Student: The target is a bacterial HPt domain-containing protein, and the binder is an 80-residue minibinder.

Target sequence: MKTFLCSNRDKLLAKINGQLAFLEVALKALKDADIGEKLVTHMHRGITAIRGTLRTAESPELEVFVCDLEDLLGLICAGELELSPKMVALLRFSTSALSQGVDALRHDESVEDAIKEARDAVFSLLLDHAVTVRR

Starting binder: MKKLSRDQRVGRILVRFAPRLFEYADRSDVDLGKLARDLVRRVIRKADKEGADEDEEDEVADEVGEEFFAELEAAEEAAA

Where do they meet?

Tutor: On a mostly helical site, where target F22, V25, A26 and L39 offer nonpolar surface, with K28, D32, H42 and R45 nearby. Every structure and outcome here is computed, and none is measured.

Student: Each candidate changes the binder and is compared with the baseline, the best design so far. What do D7Q and P19W do?

Tutor: The candidate badly underperforms in silico. In the first helix, binder D7 lies against target K28 and P19 against target H42, but the variant has no reliable placement. Tryptophan may be too bulky there.

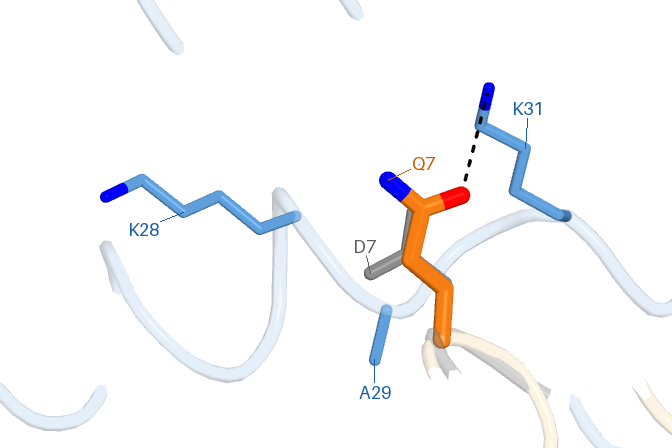
D7Q near target K28, A29 and K31, with the old side chain gray, the new one orange and target residues blue. In every panel, a dashed line is a polar contact in that particular model; some don't hold up in repeat predictions, and the text doesn't count them.

Student: What about F22Y with D31E?

Tutor: The modelled interface deteriorates sharply, leaving no trustworthy pose. Binder F22 normally nestles among target F22, H42, R45 and G46, where a hydroxyl may fit poorly. The loop change, beside target G18, could also contribute.

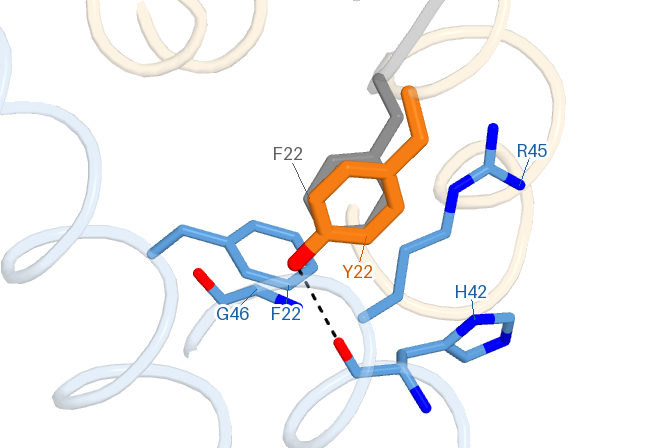
F22Y among target F22, H42, R45 and G46.

Student: And E23D with A36V?

Tutor: This pair outperforms in silico and becomes the baseline. Binder E23 only grazes target R45, whereas the shorter aspartate forms a salt bridge. In the second helix, valine keeps alanine's contact with target F22 and also reaches V25. Either could explain the gain.

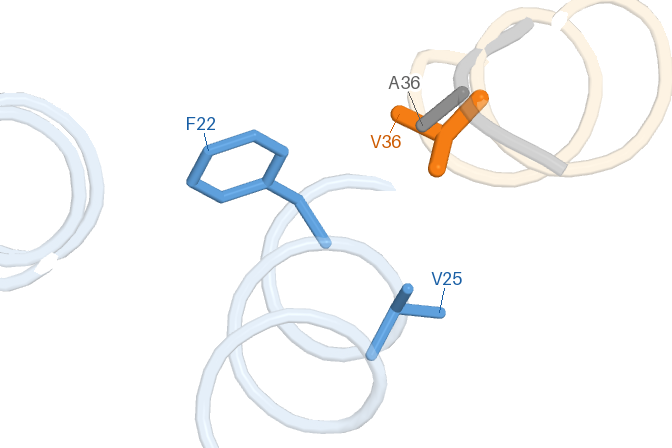
A36V beside target F22 and V25.

Student: F22V with D31E?

Tutor: It underperforms heavily in silico, with no dependable pose. Valine probably cannot fill the ring's space by target F22 and H42, though D31E again clouds the cause.

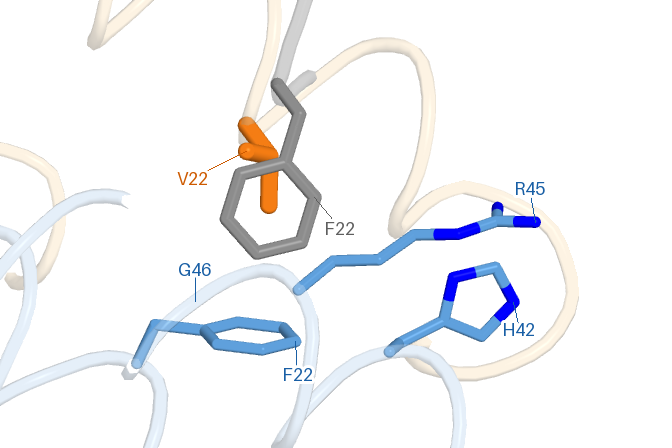
F22V among target F22, H42, R45 and G46.

Student: How do D7Q and Q8E fare?

Tutor: The modelled interface deteriorates. Binder position 7 still touches target K28, but position 8 loses its hydrogen bond to target D34 and puts a negative charge near D32, which likely repels it.

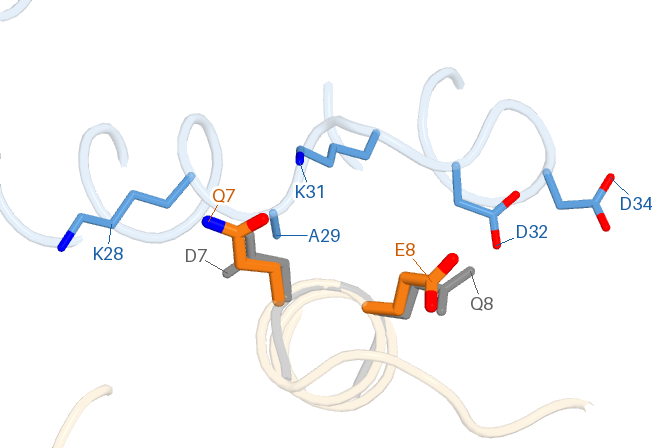
D7Q and Q8E near target K28, D32 and D34.

Student: L14Q with V15T?

Tutor: They underperform by a wide margin in silico. Glutamine keeps leucine's contacts with target V25, A26 and L39 and adds backbone hydrogen bonds, while threonine holds target K38 but loses L39. This greasy patch seems to suit polar side chains poorly.

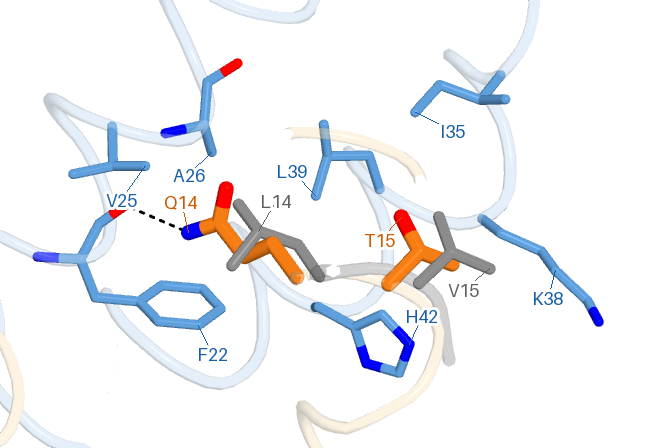
L14Q and V15T near target V25, A26, K38 and L39.

Student: What happens with A18H and G33H?

Tutor: The modelled interface deteriorates severely, and the placement becomes uncertain. Binder A18 sits against target F22 and H42, and binder G33 makes a backbone hydrogen bond with target G18. Such close approaches may leave no room for rings.

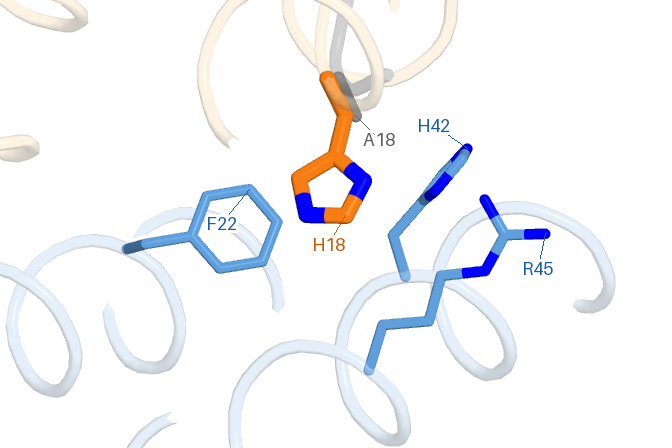
A18H beside target F22, H42 and R45.

Student: A25W and L32F?

Tutor: The candidate greatly underperforms in silico. Tryptophan reaches target Q19 and A49, which alanine does not, while position 32 keeps target F22 but loses Q19. The salt bridges to target R45 and the bond to G18 vanish, suggesting that bulk displaces the binder.

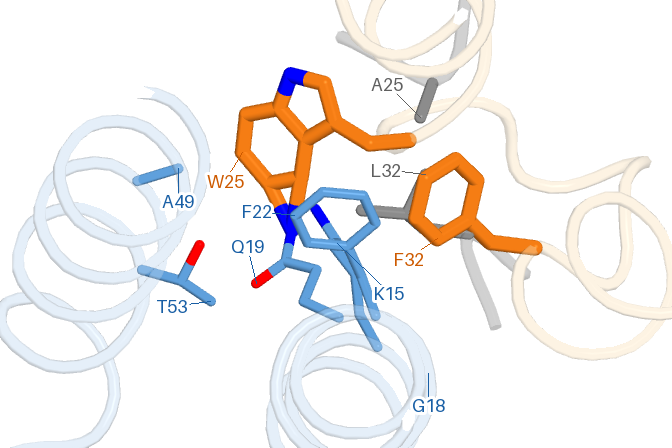
A25W and L32F near target Q19, F22 and A49.

Student: D7Y with D31E?

Tutor: The modelled interface deteriorates markedly. Tyrosine still meets target K28, glutamate settles against target G18, and binder L32 loses target Q19. These small shifts do not explain the drop.

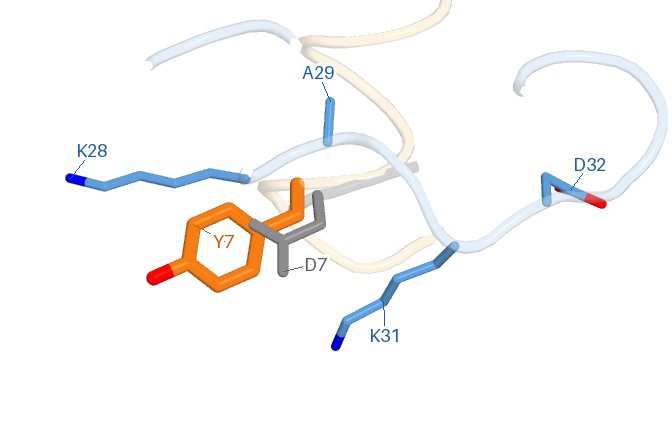
D7Y near target K28, K31 and D32.

Student: A25R and L32I?

Tutor: In silico they underperform badly, without a credible pose. Binder A25 only brushes target K15, and L32 rests on target Q19 and F22. An added positive charge or altered branching could be responsible.

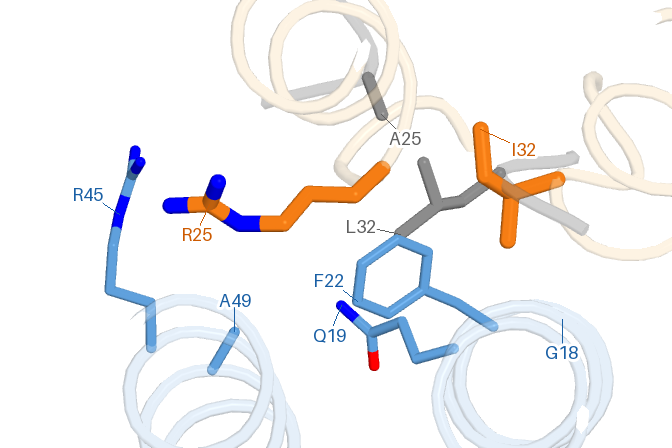
L32I and A25R near target Q19, F22 and R45.

Student: G11Q with V15L?

Tutor: The modelled interface deteriorates substantially. Glutamine presses on target A29, I35 and L39, which glycine merely skims. Binder position 15 trades target L39 for I35, and binder L14 also loses L39, so the larger residues may be wedging the helix away.

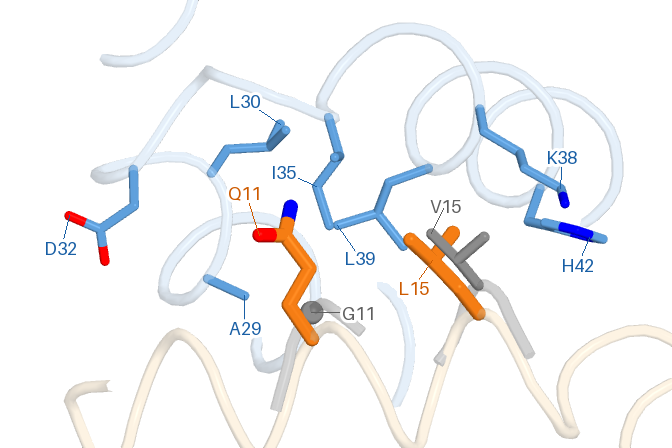
G11Q and V15L near target A29, I35, K38 and L39.

Student: Q8N and L14W?

Tutor: The modelled interface improves, and both changes join the baseline. Tryptophan keeps leucine's contacts with target V25, A26 and L39, adds F22, H42 and M43, and hydrogen-bonds to the target's F22 backbone. Position 8 swaps its bond to target D34 for a backbone bond to D32. Fuller packing plausibly helps, though neither change is tested alone.

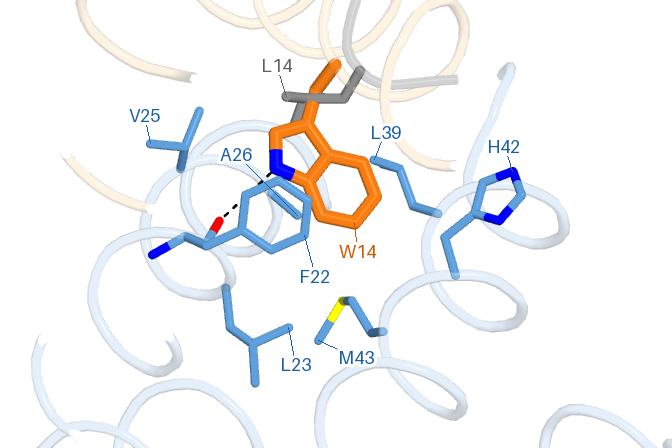
L14W among target F22, V25, A26, L39, H42 and M43.

Student: What of G11R with F22H?

Tutor: They underperform drastically in silico, and no firm pose emerges. Arginine may crowd target A29, I35 and L39, while histidine brings a smaller, more polar ring to target F22 and H42.

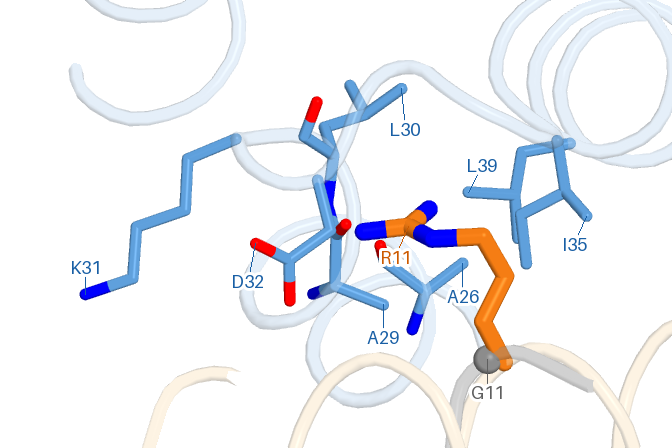
G11R, laid onto the earlier design's pose, near target A29, I35 and L39.

Student: D23L and L32Q?

Tutor: The modelled interface is about level, so the baseline stays. Position 23 loses its salt bridge to target R45, and glutamine touches target F22 as leucine does. Binder A25 gains a backbone bond to target K15, while bonds to target D32 disappear. That salt bridge therefore looks dispensable here.

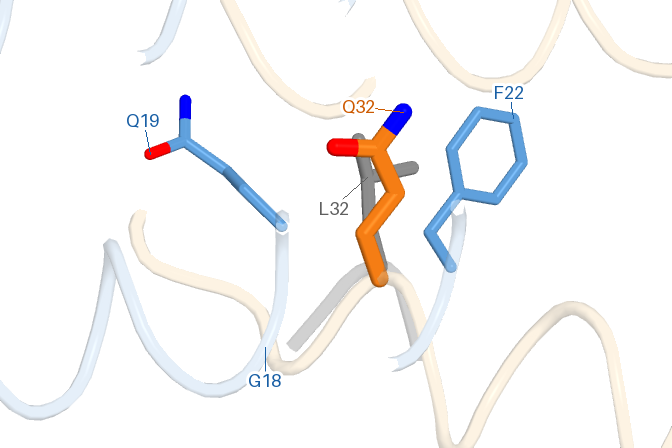
L32Q near target G18, Q19 and F22.

Student: W14T with L32A?

Tutor: The modelled interface deteriorates steeply, with no convincing placement. Both original side chains lean on target F22, and shrinking them probably removes too much packing.

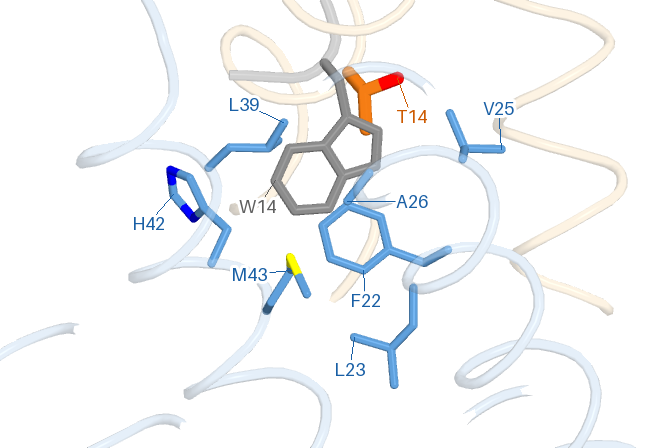
W14T among target F22, V25, L39 and M43.

Student: D7I and W14M?

Tutor: This candidate strongly underperforms in silico. Isoleucine touches target A29 but gives up aspartate's salt bridge to K31. Methionine keeps target F22, V25 and A26, yet loses L39, H42, M43 and the backbone bond, apparently covering too little of the patch.

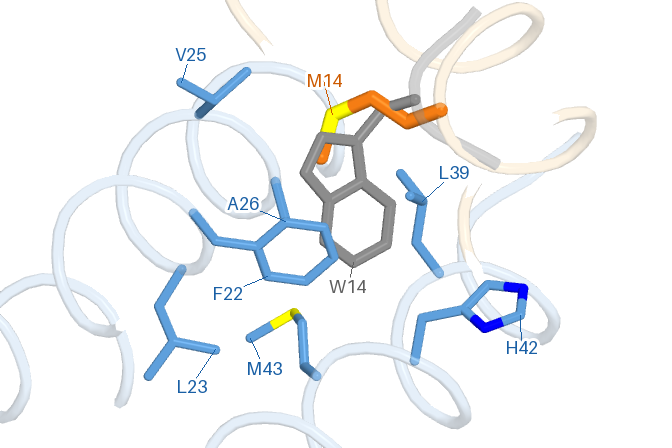
W14M among target F22, V25, A26, L39 and M43.

Student: W14L with F22E?

Tutor: The modelled interface deteriorates considerably. Leucine loses target H42, M43 and the backbone bond. Glutamate forms a salt bridge with target R45, but that seems a poor trade for the ring's packing.

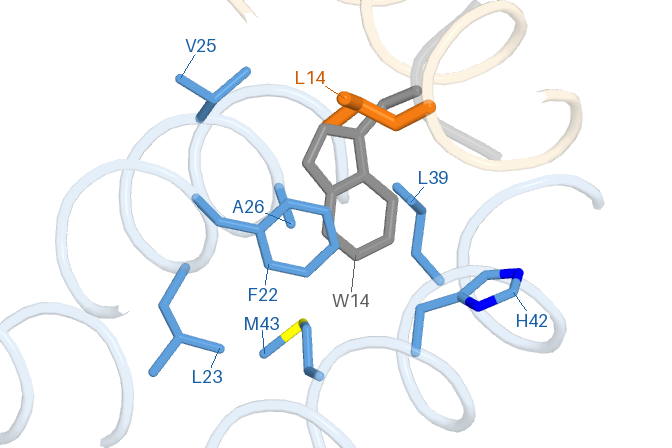
W14L among target F22, L39, H42 and M43.

Student: And W14L with R37K?

Tutor: It underperforms in silico, though less severely. Leucine loses the same contacts, and lysine drops arginine's faint touch on target V25. The comparison suggests that tryptophan matters and that F22E does further harm.

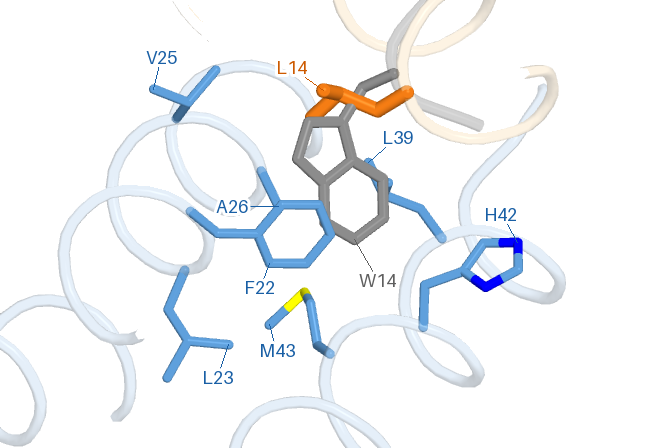
W14L near target V25, A26, H42 and M43.

Student: R12K and F22L?

Tutor: They fall far behind in silico, underperforming with no settled pose. Binder R12 rests on target I35, and lysine may not replace it. Leucine is nonpolar but lacks the flat ring that lies against target F22 and H42.

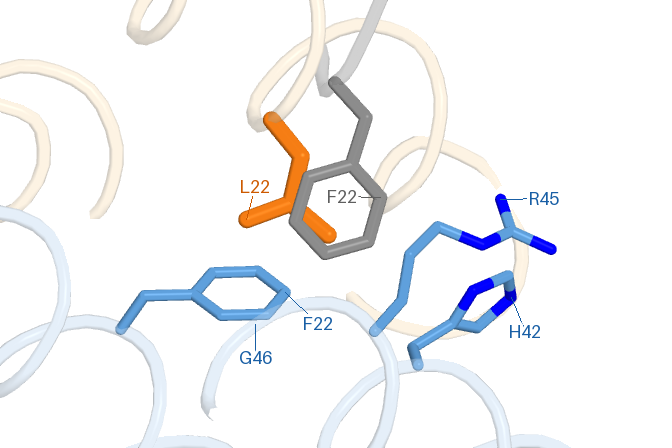
F22L among target F22, H42, R45 and G46.

Student: Which design comes out best?

Tutor: The one carrying E23D, A36V, Q8N and L14W. It far outperforms the start in silico, with a confidently predicted interface.

Final binder: MKKLSRDNRVGRIWVRFAPRLFDYADRSDVDLGKLVRDLVRRVIRKADKEGADEDEEDEVADEVGEEFFAELEAAEEAAA

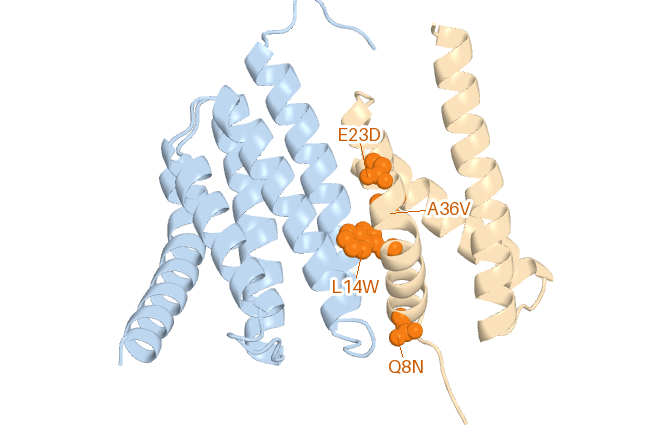
The final complex, with the target pale blue, the binder pale orange and the changed side chains as orange spheres.

Student: So what does this target want?

Tutor: The predictions favor an aromatic core: tryptophan at binder position 14, spanning target F22, V25, A26, L39, H42 and M43, and phenylalanine at 22, against target F22, H42, R45 and G46. Binder V15 adds compact nonpolar packing on target K38 and L39, as V36 does on target F22. At the rim, they favor neutral asparagine at 8 beside target D32 and acidic residues facing K31 and R45, though binder D23 appears replaceable.

They disfavor shrinking the aromatics, putting a negative charge at binder position 8, and enlarging binder G11, A18, P19, A25 or G33. Because the changes come in pairs, each of these single-position lessons remains an inference.